Engineer: The target is a lipoyl domain-containing protein from Actinomadura, possibly just one domain of it: MESALVPLVVPQLGTAMDEVAVSRWLVQVGDAVRRGDPVVEIEAAKATSELEAPVDGVVTAIHVAEDAEIEVGQLLAEFEDRS

The starting nanobody, numbered sequentially along its chain, is: QVQLQESGGGLVQAGGSLRLSCAASGNTSSIDLMGWYRQAPGKERELVASIASYGAKTYADSVKGRFTISRDNAKNTVYLQMNSLKPEDTAVYYCAAYTFRDPPNPRAGQVGYVYWGQGTQVTVSS

Computed backbone of the complex, before any changes:
């Protein structure tokens, strides 16, 4: 019932979030990560930003492909907390 | 604290439809994301669909085009419309709600709590 599941969602990076997409994934399912590691590049408003691992742990799921259009709050990936 | 109550499961023949509901109660203003997961016997729990408070949706590839998640914010309820059901959709379906803490910077991943419902059985016969 209880889970160490930690989601990564699209954050609000500015006041307007039109045409946001995943540029590339920097990790794959099964990779170990540390909190703060870059895990995905997203393109928003013609700028690229890196989102960071939320925990020390393991990437357990990636739900959105590279180049897919995404929206604020959308679930991108999941991690298992191993801290 | 958040409590989740699922309903709408049951037995249905392949090709049929079911609609699941999950009503949230308690501290519902803290919920940032709700969704459905499923677990078949001997398998790990997997995401089926999620919906953010802003309406953004995510679907597992295996259900795209067949399942639709929706949310009634006034009732703090999410729904999963499951069409064209297949025997491989047989599982216990769990509602999940996520509450996030504010991260130290906007690019940091959010950390918070996940609340789970008790689950509702969906059985699809061939």
């Amino acid at each position: 019932m209880e889970s160490a599941l930690v989601p990564l969602v699209v954050p609000q990076l500015g006041t307007a979030m039109d045409e946001v997409a995943v540029s590339r994934w920097l990790v794959q399912v099964g990779d170990a990560v540390r909190r703060g590691d870059p895990v995905v590049e997203i393109e928003a408003a013609k700028a690229t930003s890196e989102l960071e691992a939320p925990v020390d742990g393991v990437v357990t799921a990636i739900h959105v492909a590279e180049d897919a259009e995404i929206e604020v709050g959308q679930l991108l990936a999941e991690f298992e907390d191993r801290s | 604290q958040v409590q989740l109550q699922e309903s709408g499961g049951g037995l249905v023949q392949a090709g049929g439809s079911l609609r699941l509901s999950c009503a949230a109660s308690g501290n519902t203003s803290s919920i940032d994301l709700m969704g459905w997961y499923r677990q078949a016997p001997g398998k790990e729990r997997e995401l089926v669909a999620s919906i953010a408070s802003y309406g953004a949706k995510t679907y597992a590839d295996s259900v795209k085009g067949r399942f639709t998640i929706s949310r009634d914010n006034a009732k703090n309820t999410v729904y999963l419309q499951m069409n064209s059901l297949k025997p491989e959709d047989t599982a216990v379906y769990y509602c999940a709600a996520y509450t996030f803490r504010d991260p130290p910077n906007p690019r940091a991943g959010q950390v918070g709590y996940v609340y789970w419902g008790q689950g509702t059985q969906v059985t699809v016969s061939s």

Analyst: All structures and binding effects here are computational predictions, not experimental measurements.

Engineer: Is binding to the target predicted to be preserved in the R107S mutant?

Analyst: No, it's predicted to be reduced. Binder Arg107, in CDR3, makes a backbone-to-backbone hydrogen bond with target Glu52. Serine could make that bond too, yet the mutant has no reliable pose, so a larger side chain may help hold the loop there. The starting design remains the reference.

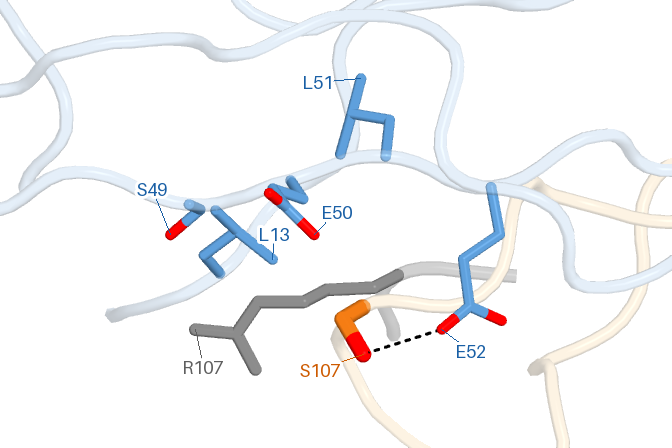
R107S near target Leu13 and Ser49 to Glu52, with the old side chain gray, the new one orange and the target blue. The close-ups each come from a single predicted structure, whose polar contacts are dashed; some don't hold up in repeat predictions, and the text doesn't count them.

Engineer: Is Y54L+R107L expected to increase affinity?

Analyst: Yes, a large increase is expected. Leu107 keeps the backbone bond to target Glu52 and adds hydrophobic contact with target Leu13. In CDR2, Tyr54 has no consistent contact, and Leu54 only grazes target Val72. Binder Leu33 and Val111 also gain contacts, with target Pro7 and Pro54 respectively. The credit can't be divided between the substitutions, and both enter the reference.

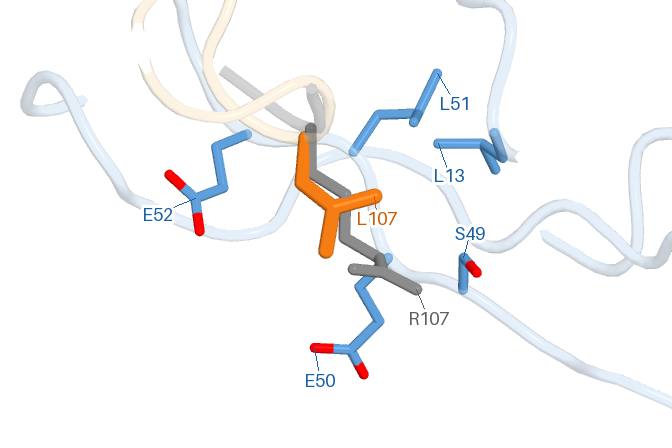
R107L with target Leu13 and Ser49 to Glu52.

Engineer: What is the expected binding outcome of L33V+A52I?

Analyst: Greatly diminished binding is predicted. In CDR1, Leu33 rests against target Pro7 and Leu75, contacts the shorter valine loses. In CDR2, Ala52 sits against target Gly73, whereas Ile52 meets target Pro11 and Leu13 in a different pose. Lost reach, added bulk or both could be responsible.

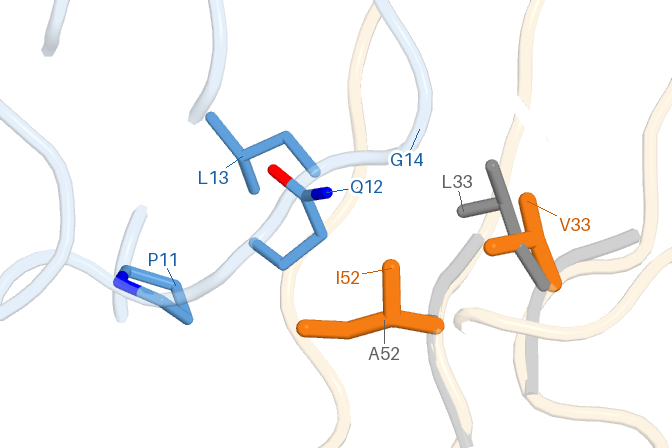
L33V+A52I with target Pro11 to Gly14, the old binder laid onto the new pose.

Engineer: Is modelled binding diminished in the A52E+K57Q+F100W mutant?

Analyst: Yes, it's predicted to be severely diminished, with no dependable pose. The binder's Ala52 fits against target Gly73, its Lys57 brushes target Gln74, and its CDR3 Phe100 covers target Pro7 and Val9. A charged glutamate or bulky tryptophan might disrupt these fits, but no single substitution can be blamed.

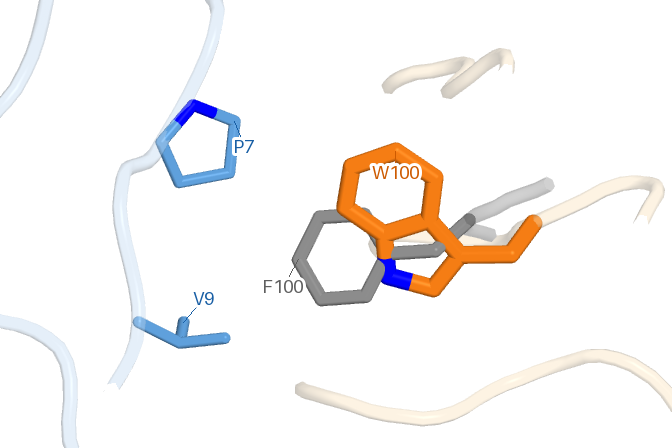
F100W with target Pro7 and Val9, the mutant laid onto the earlier pose.

Engineer: Is Y98F predicted to bind more weakly than the reference, or more strongly?

Analyst: More strongly, by prediction. In the reference, CDR3 Tyr98 contacts target Pro7, while Phe98 contacts both Pro7 and Leu5. Removing the hydroxyl plausibly lets the ring settle better on this nonpolar stretch of strand. This mutant becomes the reference.

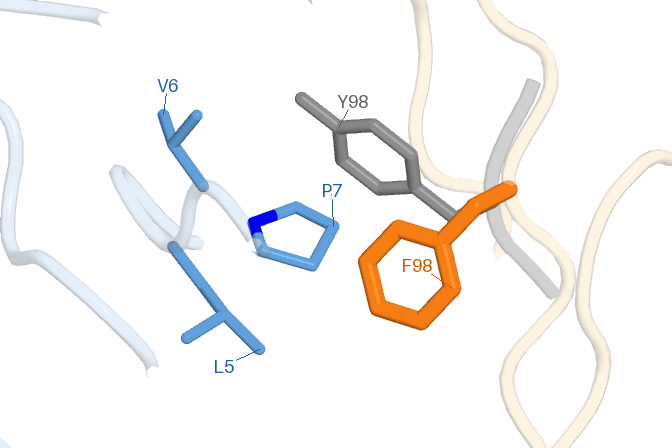
Y98F with target Leu5, Val6 and Pro7.

Engineer: Give a verdict on P103G: is predicted binding tighter, looser or the same?

Analyst: Looser, as computed. Neither residue at this CDR3 position has a lasting target contact, so contacts don't explain it. Proline restricts the backbone and glycine frees it, which may make the loop costlier to order.

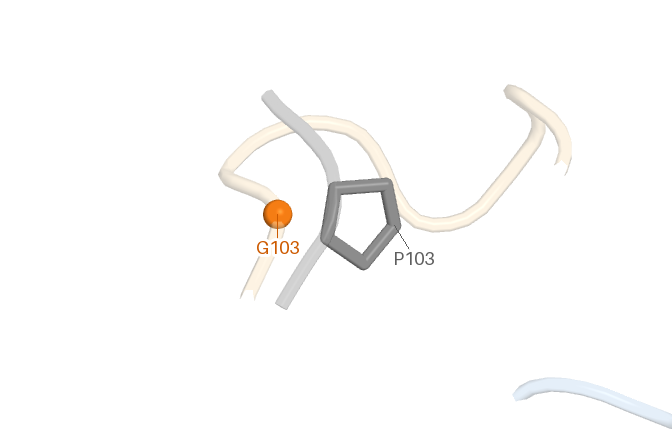
P103G, with no target residue close enough to draw.

Engineer: Is binding expected to survive F98L+F100D+V111P?

Analyst: No, it's predicted to fall sharply, and no convincing pose emerges. Three nonpolar CDR3 contacts change together: Phe98 on target Leu5 and Pro7, Phe100 on target Pro7 and Val9, and Val111 on target Pro54. Burying an aspartate's charge is a plausible problem, though the other substitutions may contribute.

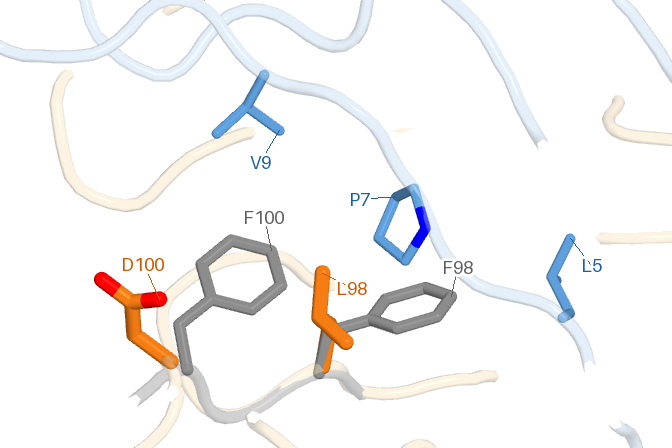
F98L+F100D with target Leu5, Pro7 and Val9, the mutant laid onto the earlier pose.

Engineer: Is L107I predicted to increase affinity?

Analyst: No; essentially no change is expected. Ile107 retains the backbone bond to target Glu52 and lies against that residue and target Leu51. Either branched hydrophobic side chain seems to serve, and the reference keeps leucine.

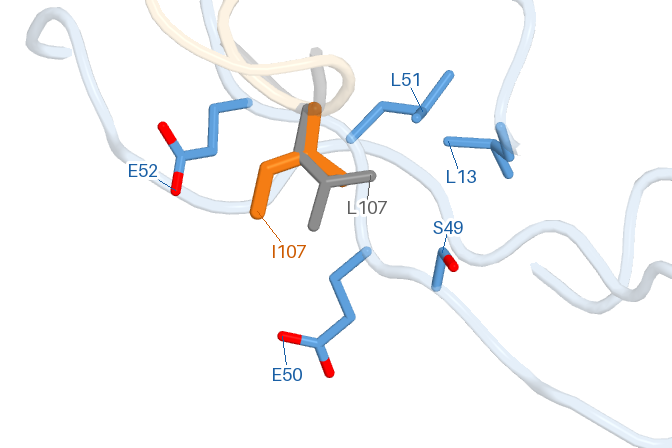
L107I with target Leu13 and Ser49 to Glu52.

Engineer: What outcome is expected for F98D+A108L?

Analyst: Much weaker predicted binding, with no trustworthy pose. Aspartate replaces the ring on target Leu5 and Pro7 with a charge, while leucine enlarges a CDR3 residue that only skims target Glu52. The first looks more damaging chemically, but the two aren't separated.

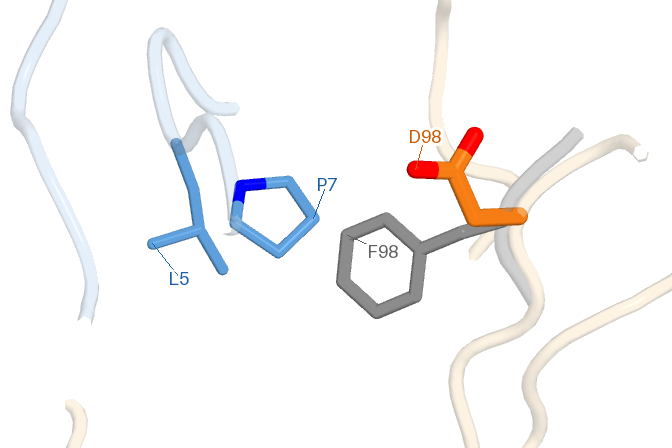
F98D with target Leu5 and Pro7, the mutant laid onto the earlier pose.

Engineer: Does V111W diminish computed binding?

Analyst: Yes, according to the prediction. Binder Val111 nestles against target Pro54, whereas tryptophan loses that contact and just brushes target Arg35. The large ring probably can't fit where valine does.

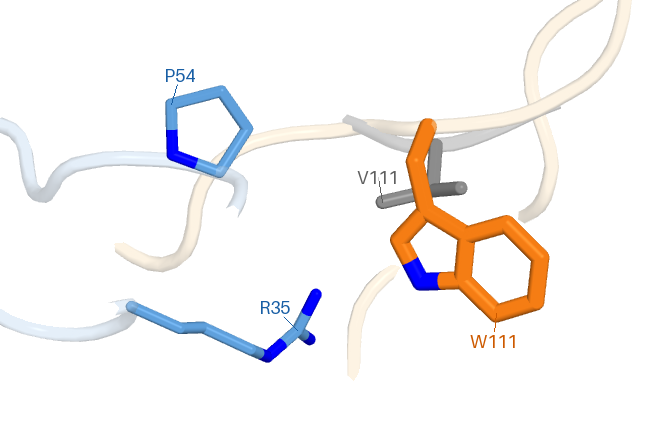
V111W with target Arg35 and Pro54.

Engineer: Is F100M expected to bind more weakly or more strongly?

Analyst: Much more weakly, in the prediction. Binder Met100 contacts target Pro7 and Val9 just as phenylalanine does, so the contacts don't account for the drop. Methionine's flexible, unbranched chain may fit less firmly.

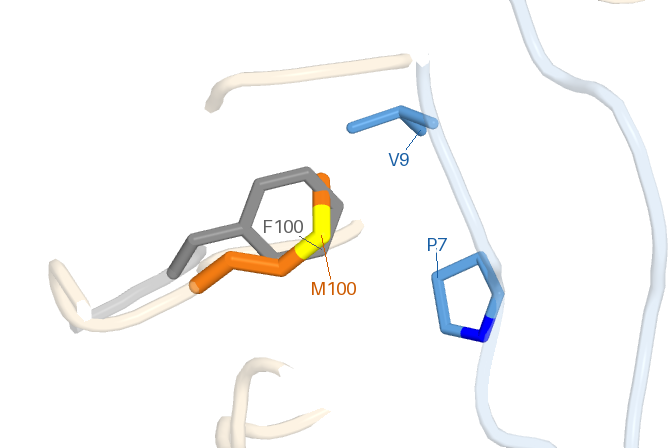
F100M with target Pro7 and Val9.

Engineer: What's the predicted verdict on F98K: tighter, looser or the same?

Analyst: Far looser, as modelled. Binder Phe98's contacts with target Leu5 and Pro7 disappear, and the pose changes, leaving lysine only fleetingly near target Gln12. This substitution stands alone, so it is better evidence that the patch favors a nonpolar side chain over a charged one.

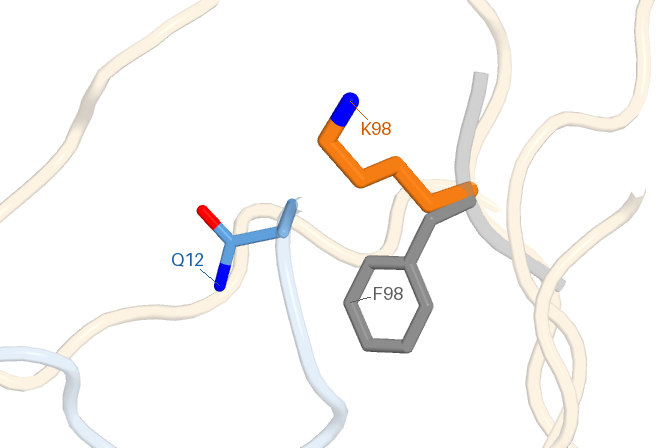
F98K with target Gln12, the old binder laid onto the new pose.

Engineer: Is modelled binding preserved with T58V?

Analyst: No, it's predicted to be greatly reduced, and the pose becomes uncertain. In CDR2, Thr58 leans on target His63 and hydrogen-bonds to the backbone of target Leu75. Valine has nearly the same shape but no hydroxyl, which points to that bond as an anchor.

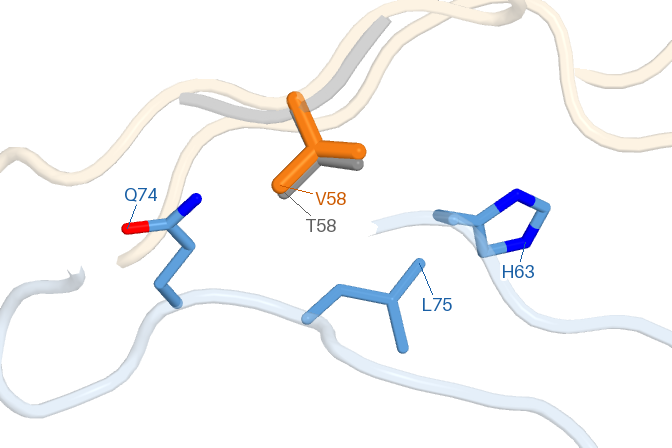
T58V with target His63, Gln74 and Leu75, the mutant laid onto the earlier pose.

Engineer: Is D32N+F100L+D102S expected to raise affinity?

Analyst: Yes, an increase is expected. Binder Leu100 keeps phenylalanine's contacts with target Pro7 and Val9. Positions 32 in CDR1 and 102 in CDR3 have no stable contact before or after, so contacts leave the gain unexplained. Removing two negative charges may reduce repulsion from this acidic target, or leucine may fit better. All three join the reference.

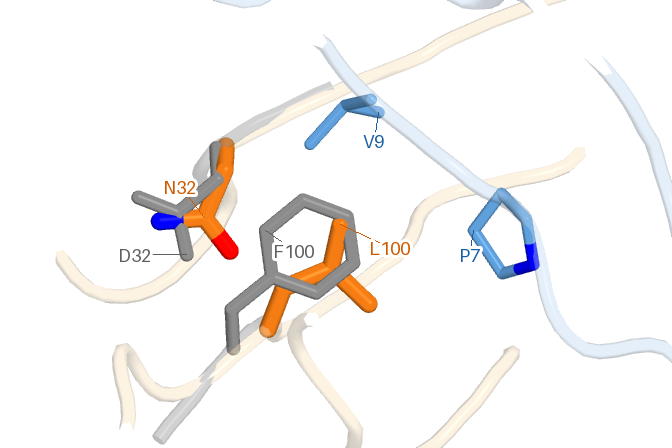
D32N+F100L with target Pro7 and Val9.

Engineer: What is the likely outcome of N105D?

Analyst: Greatly diminished binding is expected. In CDR3, Asn105 lightly touches target Glu52, and aspartate puts a like charge beside it. Binder Leu107 also loses target Leu13, and binder Lys57 loses a backbone hydrogen bond to target Gln74, suggesting that repulsion unsettles the wider interface.

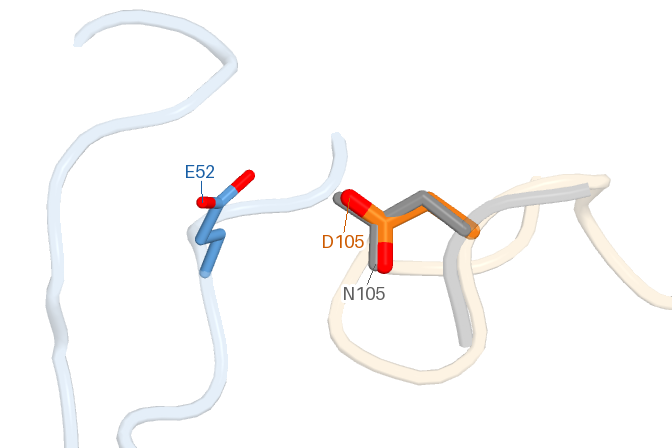
N105D with target Glu52.

Engineer: Is computed binding diminished with T58Y+Y113K?

Analyst: Yes, heavily, in the prediction. Binder Tyr58 still meets target His63 but loses the bond to target Leu75, probably because its hydroxyl sits too far out. Binder Leu33 loses target Pro7, and binder Lys57 its bond to target Gln74. CDR3 position 113 has no regular contact either way. The result agrees with T58V, though Y113K may contribute.

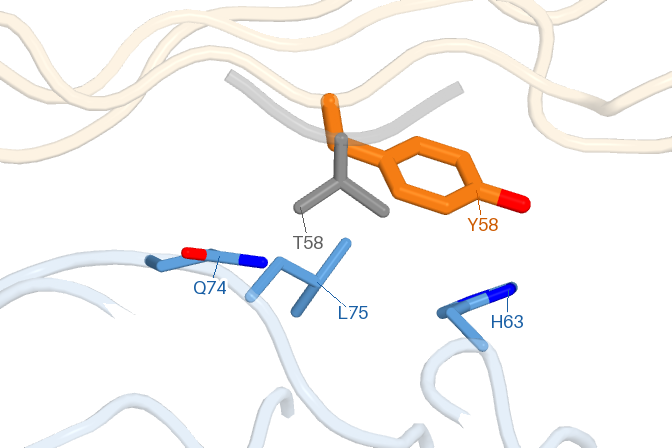
T58Y with target His63, Gln74 and Leu75.

Engineer: Is L107Y+Q110V predicted to bind more weakly or more strongly?

Analyst: More weakly, as modelled. Binder Tyr107 keeps target Leu13 and the Glu52 backbone bond and adds target Ser49, while binder Val110 contacts target Val9 as glutamine does. However, binder Leu33 loses target Pro7 and binder Val111 loses target Pro54. Either substitution might shift the loop, trading a local gain for losses elsewhere.

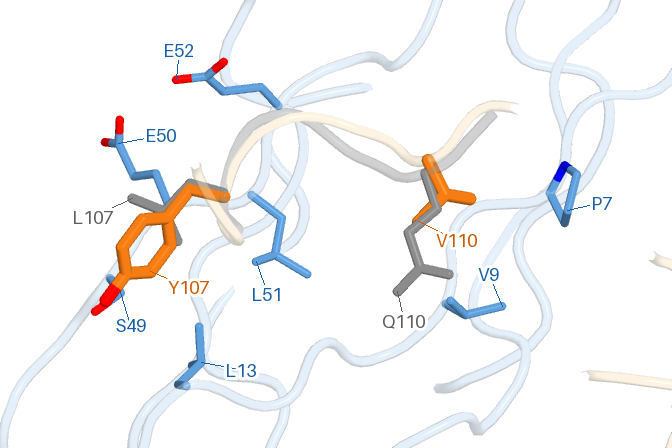
L107Y+Q110V with target Pro7, Val9, Leu13 and Ser49 to Glu52.

Engineer: Which design is best overall?

Analyst: The one carrying D32N+Y54L+Y98F+F100L+D102S+R107L, predicted to bind far better than the start, with a confidently modelled interface: QVQLQESGGGLVQAGGSLRLSCAASGNTSSINLMGWYRQAPGKERELVASIASLGAKTYADSVKGRFTISRDNAKNTVYLQMNSLKPEDTAVYYCAAFTLRSPPNPLAGQVGYVYWGQGTQVTVSS

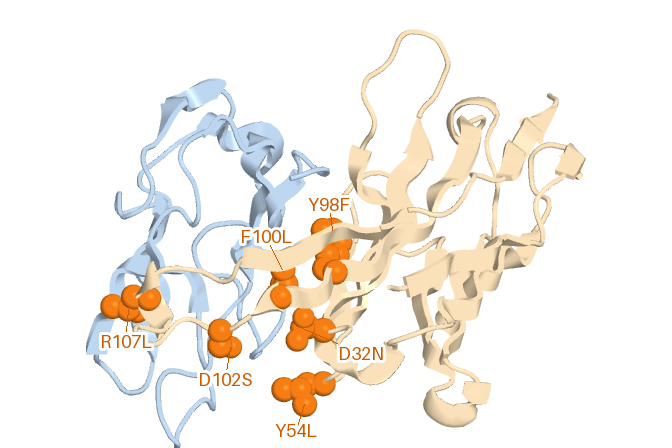
The final complex, target pale blue and binder pale orange, with side chains that differ from the start as orange spheres.

Engineer: What does this target want from a binder?

Analyst: The predictions favor nonpolar cover for target Leu5, Pro7 and Val9, from binder Phe98 and leucine or phenylalanine at 100. They favor leucine or isoleucine at binder 107, whose backbone pairs with target Glu52, and compact Val111 against target Pro54. Binder Thr58 supplies an apparently crucial hydroxyl to the backbone of target Leu75. Binder Leu33 on target Pro7 and Leu75, and small Ala52 on target Gly73, look worth keeping, though they are only changed in combinations. Framework Tyr37 and Leu47 also contact the target, but are untested.

The predictions disfavor charge on the nonpolar patch, an acidic residue beside target Glu52 and loss of the Thr58 hydrogen bond, along with binder Met100, Gly103, Ser107 and Trp111.